# Reviewing nanobody mutations against a Bacillales DUF4183 protein

The target is a DUF4183 domain-containing protein from Bacillales, possibly a single domain of it: MPIIHRYFYIVTADLDLTNGVTLPATLFWNDNADNITEFTLFSPNGYVNLYINAVMQEGGIYTITPAALTIVPYNATLYRGTPIIIESLGFMTN

The starting binder is a 113-residue nanobody: QVQLQESGGGLVQPGGSLRLSCAASGTDDYIPFMGWYRQAPGKERELVASIFLDAYINYAESVEGRFTISRDNVKNTLYLQMNSLKPEDTAMYYCRDVQTDSWGQGTQVTVSS

Backbone model:
Amino acid sequence: MPIIHRYFYIVTADLDLTNGVTLPATLFWNDNADNITEFTLFSPNGYVNLYINAVMQEGGIYTITPAALTIVPYNATLYRGTPIIIESLGFMTN
Amino acid sequence: QVQLQESGGGLVQPGGSLRLSCAASGTDDYIPFMGWYRQAPGKERELVASIFLDAYINYAESVEGRFTISRDNVKNTLYLQMNSLKPEDTAMYYCRDVQTDSWGQGTQVTVSS
Repeated sequence: MPIIHRYFYIVTADLDLTNGVTLPATLFWNDNADNITEFTLFSPNGYVNLYINAVMQEGGIYTITPAALTIVPYNATLYRGTPIIIESLGFMTN
Repeated sequence: QVQLQESGGGLVQPGGSLRLSCAASGTDDYIPFMGWYRQAPGKERELVASIFLDAYINYAESVEGRFTISRDNVKNTLYLQMNSLKPEDTAMYYCRDVQTDSWGQGTQVTVSS
């Protein structure tokens, strides 16, 4: 059975993506409405989905570590109020 | 500064229903992450239900299927519909703006025969 952890952030000030951006995990809240210190990741027995403004992003435009989400350089701005949602999906193994 | 005021608590028999309201004031802005919590005497405050962007809803296991969180963004009001109430639901219920960690003063719910 899959395990799903969700992490929520609302952009607090416009983010210019021209040089990419790194968003520390401490900006996010989990499903229990707790502010987190690290993302729980299940590599290699899992994967991550990233949603920006409710649109799922392809995996090549970001990287994620337990400490941070990094979005690659792109000619766009993420405006204040833009929701960013991370789903970390894992499968229990022995 | 966001100010939160709960209402709708009261005394109800087991199996009954109540609808709690939480009016938010002190801001014109949409509040993206809100929740209902409860605290029974001698226990820690616990999450009952949360709502993010009117789409991502979480319930405590003990209330799932019985309670429904919702809100009216025009009135800037958060709701908790509580059905099939049990004595163990007796607690002070609080509304929270999660991102600012702002709390209301609470409304008492008592389920007793």

Residues are numbered sequentially along each chain, not by an antibody scheme. Every structure and binding outcome here comes from prediction rather than measurement.

The site spans strands and loops of the target. The strands present a largely hydrophobic surface of Phe8, Tyr9, Ile10, Pro83 and Ile85, along with Arg6. The loops supply Arg80 and the stretch from Trp29 to Ala33. The starting binder meets the strands mainly with CDR2, reaches the Trp29 loop with CDR3, and touches both with CDR1.

## Round 1: aspartate 54 to glutamate and isoleucine 57 to threonine

Introduce these two CDR2 mutations and what you get is a predicted improvement in binding. Position 54 has no lasting contact with the target before or after. Ile57 only grazes the target's Arg6, whereas Thr57 hydrogen bonds to it through the backbone. Threonine suits extended strands and may settle this segment against the target, though neither mutation is tested alone. Both are carried forward.

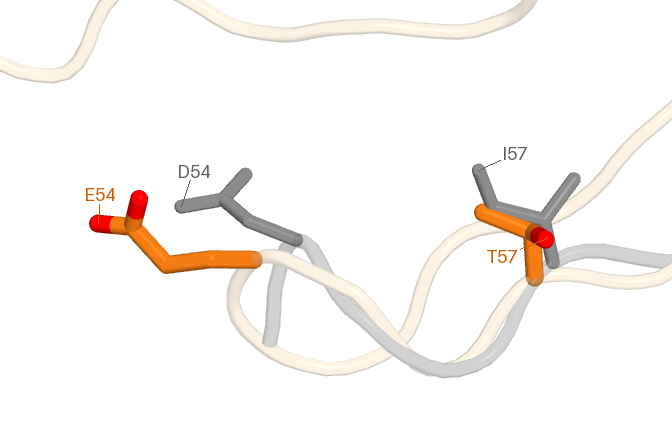
Isoleucine 57 to threonine and aspartate 54 to glutamate, with old side chains gray and new ones orange; target residues, blue in close-ups, are too distant to be drawn here. In every panel, a dashed line is a polar contact in that particular model; some don't hold up in repeat predictions, and the text doesn't count them.

## Round 2: arginine 96 to phenylalanine

With phenylalanine at this CDR3 position, the binder's hold on the target is predicted to loosen sharply. Arg96 hydrogen bonds to the backbone of the target's Ala33, and the variant has no reliable docked arrangement. A phenyl ring cannot make that bond, which may explain the loss. Arginine stays.

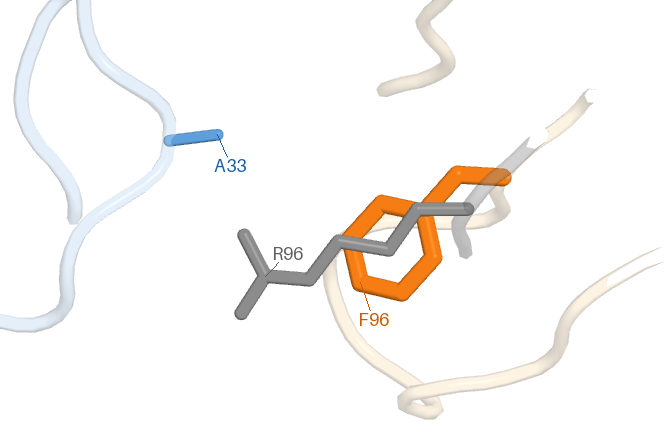
Arginine 96 to phenylalanine, with the target's Ala33.

## Round 3: tyrosine 56 to arginine and arginine 96 to lysine

In terms of predicted binding, this pair is a long step backward from the best design so far. Tyr56 in CDR2 rests against the target's Phe8 and Ile85, while Arg96 bonds to the Ala33 backbone. With both replaced, the binder cannot be placed with confidence. Lysine keeps the charge but is shorter and offers fewer hydrogen-bond donors; its share of the loss is unknown. Neither mutation is kept.

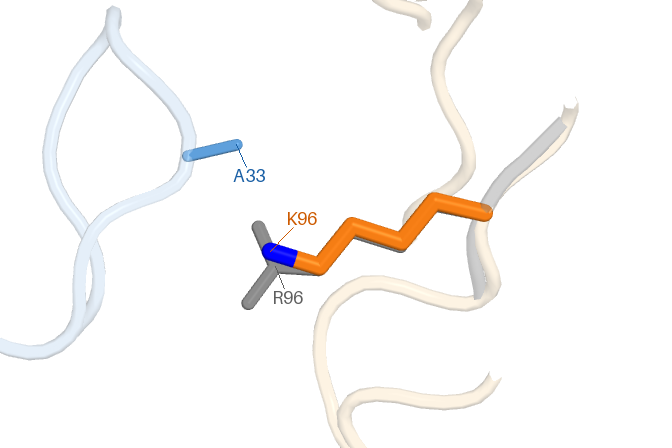
Arginine 96 to lysine, laid onto the earlier design's pose, with the target's Ala33.

## Round 4: leucine 53 to phenylalanine

The predicted interaction between the target and the Phe53 variant is essentially unaffected. Leu53 in CDR2 touches the target's Pro83. The larger ring keeps that contact and reaches the target's Ile10, which the binder's Gln99 now meets too. The position appears to accept either hydrophobic side chain without rewarding the extra contact, and leucine remains.

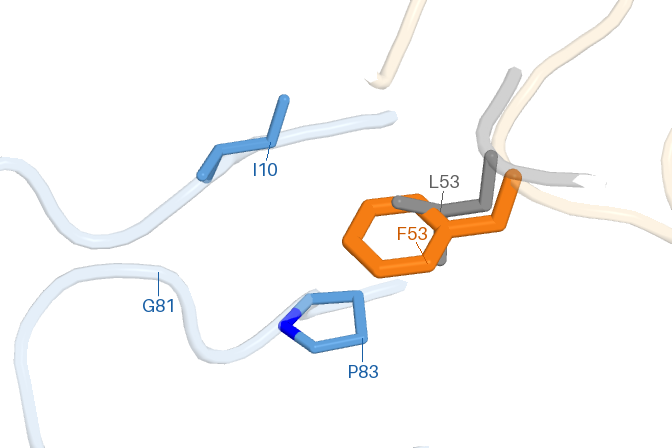
Leucine 53 to phenylalanine, with the target's Ile10, Gly81 and Pro83.

## Round 5: tyrosine 56 to arginine

Put simply, this mutation on its own makes the binder stick far less tightly in the prediction. Tyrosine's ring lies against the target's Phe8 and Ile85, and with arginine no convincing complex forms. A flexible, charged side chain is probably a poor cover for that hydrophobic patch, especially near the target's own Arg6. The mutation is dropped. It could by itself account for round 3, leaving Lys96 unjudged.

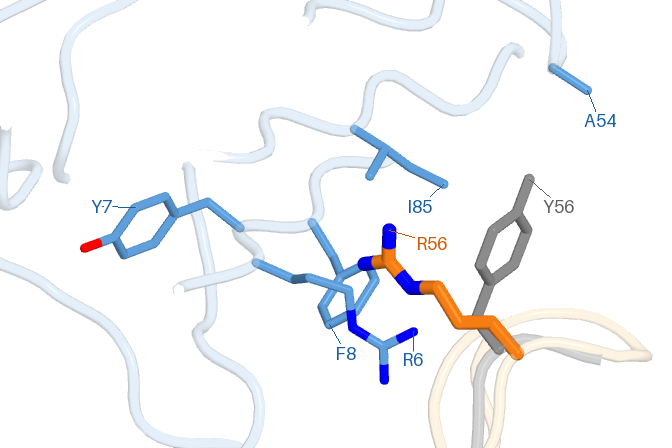
Tyrosine 56 to arginine, laid onto the earlier design's pose, with the target's Arg6, Tyr7, Phe8, Ala54 and Ile85.

## Round 6: proline 32 to isoleucine and asparagine 58 to aspartate

Make these two mutations and the result is a steep decline in predicted binding. Pro32 in CDR1 touches the target's Ile10, and Asn58 in CDR2 lies against the target's Asp31 and hydrogen bonds to its backbone. The variant's placement is uncertain. Aspartate removes an amide donor and brings like charges together, while losing proline may loosen CDR1. Either could be responsible, and both are discarded.

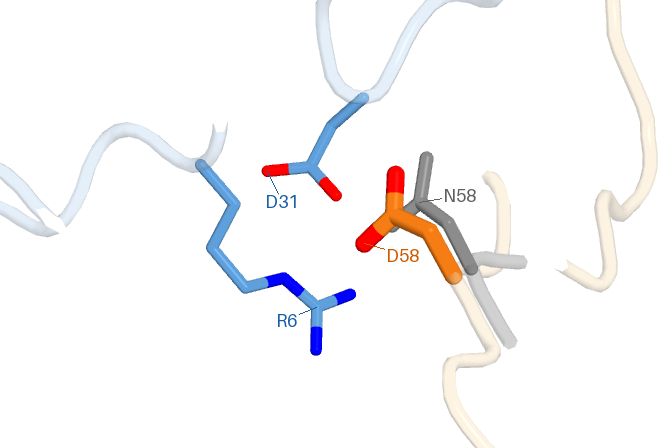
Asparagine 58 to aspartate, with the target's Arg6 and Asp31.

## Round 7: asparagine 58 to proline and glutamine 99 to valine

When both mutations are present, the binder's grip is expected to weaken greatly. Asn58 bonds to the backbone of the target's Asp31, and Gln99 in CDR3 leans on the target's Trp29. The variant yields no dependable complex. Proline cannot donate a hydrogen bond and may distort the CDR2 strand, but the effect of the shorter valine cannot be separated from this. Neither goes forward.

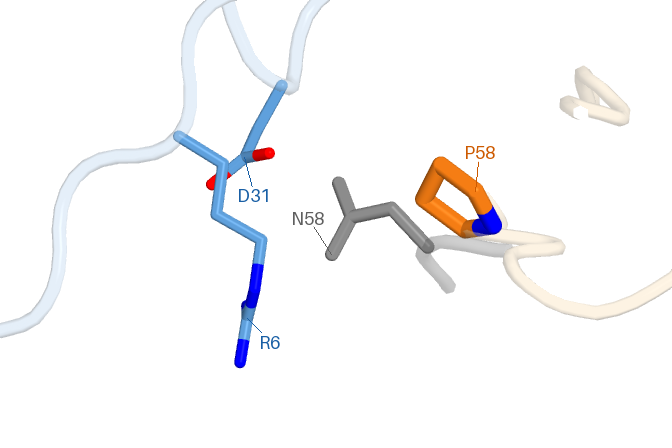
Asparagine 58 to proline, with the target's Arg6 and Asp31.

## Round 8: phenylalanine 33 to tryptophan

For predicted binding, tryptophan here is a major setback from the best design so far. Phe33 in CDR1 nestles among the target's Phe8, Trp29 and Ala33, where strand meets loop. With tryptophan, the binder finds no well-defined position. The space seems to demand a close fit, and the larger ring may overfill it. Phenylalanine is retained.

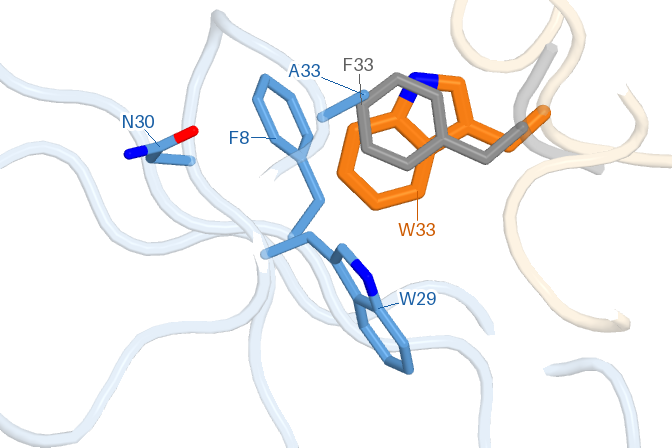
Phenylalanine 33 to tryptophan, with the target's Phe8, Trp29, Asn30 and Ala33.

## Round 9: aspartate 29 to glutamate and alanine 55 to serine

The modelled interaction between the target and this variant benefits. The binder's Asp29 in CDR1 forms a salt bridge with the target's Arg80, and Glu29 preserves it. Position 55 in CDR2 makes no consistent target contact as either residue. The contacts therefore do not explain the gain or show which mutation supplies it. Both join the best design so far.

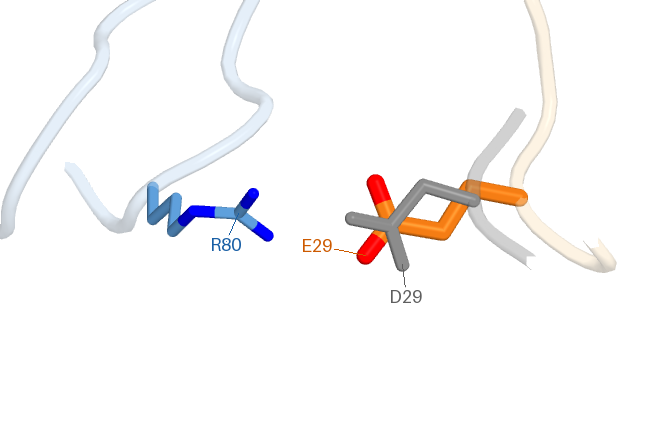
Aspartate 29 to glutamate, with the target's Arg80.

## Round 10: threonine 57 to asparagine

In short, asparagine makes this binder stick less tightly, according to the prediction. Thr57 has a backbone hydrogen bond to the target's Arg6, but Asn57 hardly reaches that residue. The starting isoleucine also lacks the bond, so neither polarity nor branching alone seems sufficient. The side chain probably acts indirectly, by influencing where the backbone lies. Threonine stays.

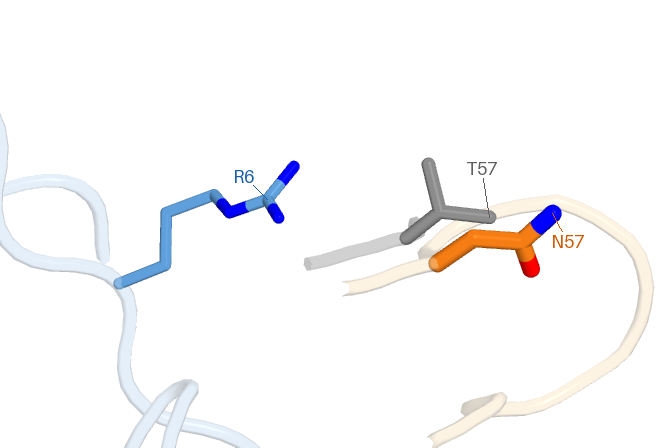
Threonine 57 to asparagine, with the target's Arg6.

## Round 11: phenylalanine 33 to methionine and phenylalanine 52 to tryptophan

Bring in this pair and predicted binding falls a long way. The binder's Phe33 contacts the target's Phe8, Trp29 and Ala33, while Phe52 in CDR2 covers the target's Phe8, Ile10, Pro83 and Ile85. The variant cannot be docked reliably. Both replacements are hydrophobic, suggesting that shape matters at one or both positions: methionine lacks a flat ring, and tryptophan is bulkier. Both phenylalanines remain.

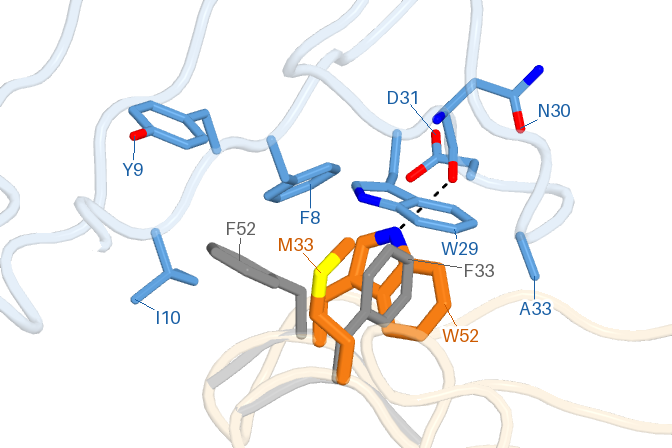
Phenylalanine 52 to tryptophan and phenylalanine 33 to methionine, with the target's Phe8, Tyr9, Ile10, Trp29, Asn30, Asp31 and Ala33.

## Round 12: tyrosine 56 to asparagine and asparagine 58 to tyrosine

Provided these CDR2 residues are swapped, the binder's hold is predicted to loosen. Tyr56 here touches the target's Arg6, Phe8 and Ile85, whereas the smaller Asn56 reaches only Phe8. Tyr58 still lies against the target's Asp31, but trades the hydrogen bond to its backbone for one to the target's Asn32. The new bond apparently does not make up for what the two positions lose, and the swap is set aside.

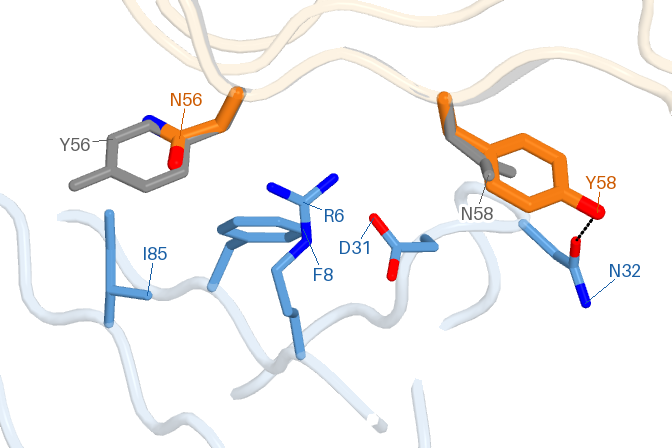
Tyrosine 56 to asparagine and asparagine 58 to tyrosine, with the target's Arg6, Phe8, Asp31, Asn32 and Ile85.

## Round 13: glutamine 99 to leucine

In terms of computed binding, leucine is an improvement over the best design so far. Gln99 now touches the target's Ile10 and Trp29, and Leu99 meets the same partners. A nonpolar side chain plausibly suits them better than an amide that must give up water. The gain comes even though the binder's Glu29 loses its salt bridge to the target's Arg80, so that bridge appears dispensable. Leu99 is carried forward.

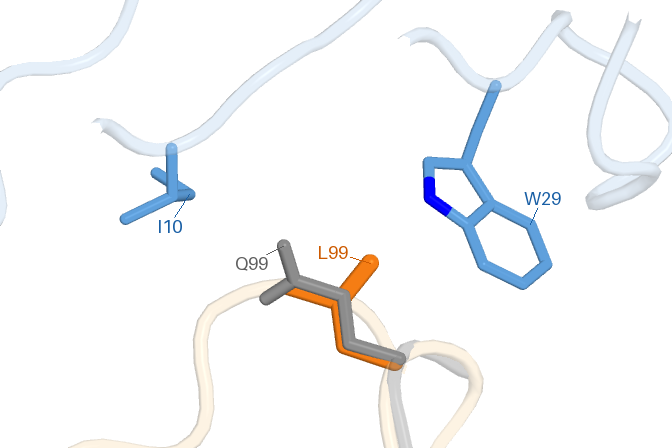
Glutamine 99 to leucine, with the target's Ile10 and Trp29.

## Round 14: phenylalanine 52 to tyrosine and threonine 57 to phenylalanine

The predicted interaction between the target and this variant suffers badly. Like Phe52, Tyr52 contacts the target's Phe8, Ile10 and Ile85, but it loses Pro83 and gains a hydrogen bond to the target's Tyr9 backbone. Phe57 keeps the backbone bond to the target's Arg6. Burying a hydroxyl may be costly, but these modest contact changes do not clearly explain so large a drop or identify its source. Neither mutation is kept.

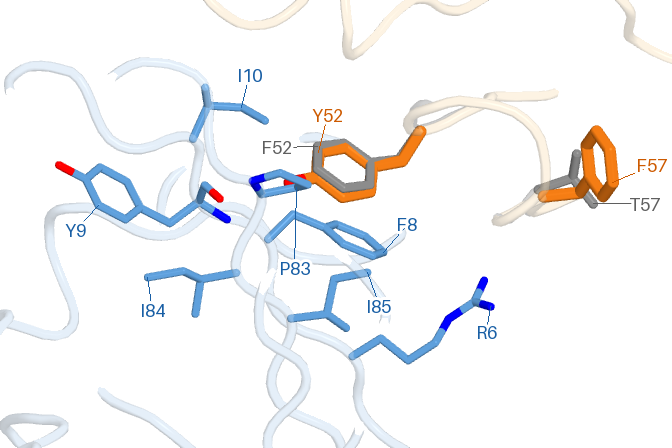
Phenylalanine 52 to tyrosine and threonine 57 to phenylalanine, with the target's Arg6, Phe8, Tyr9, Ile10, Pro83, Ile84 and Ile85.

## Round 15: phenylalanine 33 to threonine

Put simply, threonine is predicted to make the binder stick much less tightly. Without Phe33 against the target's Phe8, Trp29 and Ala33, no trustworthy complex emerges. Threonine is probably too small and polar to fill the space. Since the larger tryptophan also fares poorly, the position seems to need phenylalanine's size and shape, and phenylalanine stays.

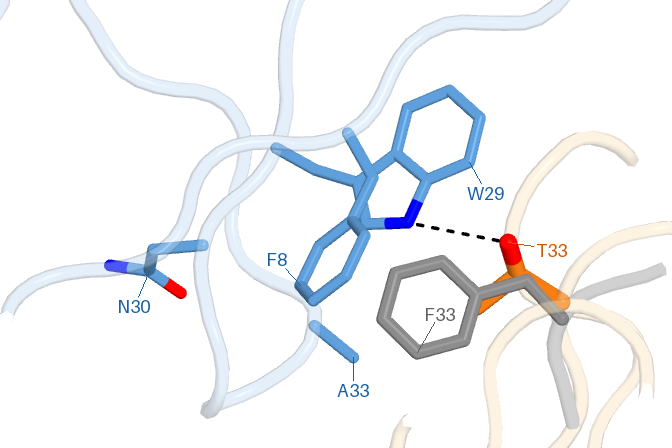
Phenylalanine 33 to threonine, with the target's Phe8, Trp29, Asn30 and Ala33.

## Round 16: arginine 96 to isoleucine

Introduce isoleucine and what you get is a large decline in predicted binding. Arg96 hydrogen bonds to the backbone of the target's Ala33, while Ile96 makes no persistent contact with the target. Together with round 2, this suggests that hydrophobic bulk cannot replace a long hydrogen-bond donor here. Arginine is retained.

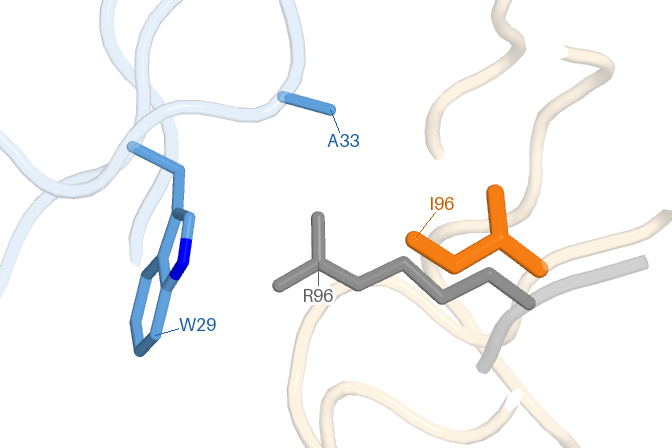
Arginine 96 to isoleucine, with the target's Trp29 and Ala33.

## The resulting design

The best design overall comes from round 13: QVQLQESGGGLVQPGGSLRLSCAASGTDEYIPFMGWYRQAPGKERELVASIFLESYTNYAESVEGRFTISRDNVKNTLYLQMNSLKPEDTAMYYCRDVLTDSWGQGTQVTVSS

It differs from the start at Glu29, Glu54, Ser55, Thr57 and Leu99. Its predicted binding is far better, and its interface is modelled with confidence.

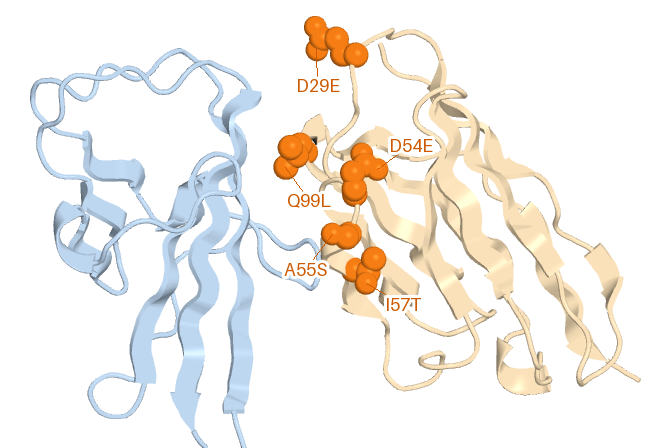
The whole final complex, with the target pale blue, the binder pale orange and side chains that differ from the start as orange spheres.

## What this target wants from a binder

The predictions favor a closely fitted aromatic core around the target's Phe8. The binder's Phe33 fills the space beside the target's Trp29 and Ala33, Phe52 covers the hydrophobic strand surface, and Tyr56 extends toward the target's Ile85. Nonpolar side chains suit the surroundings: leucine at binder position 99 against the target's Ile10 and Trp29, and leucine or phenylalanine at 53 against its Pro83.

They also favor hydrogen bonds involving the backbone. The binder's Arg96 bonds to the main chain of the target's Ala33, and its Asn58 and Ser50 to that of Asp31, while Thr57 uses its own backbone to reach the target's Arg6. The salt bridge to the target's Arg80 appears optional.

The predictions argue against a much larger or smaller residue at binder position 33, arginine at 56, asparagine at 57 and hydrophobic replacements at 96. Changes to the binder's Pro32, Phe52 and Asn58 deserve caution, although they lose ground only in paired mutations and are never tested alone.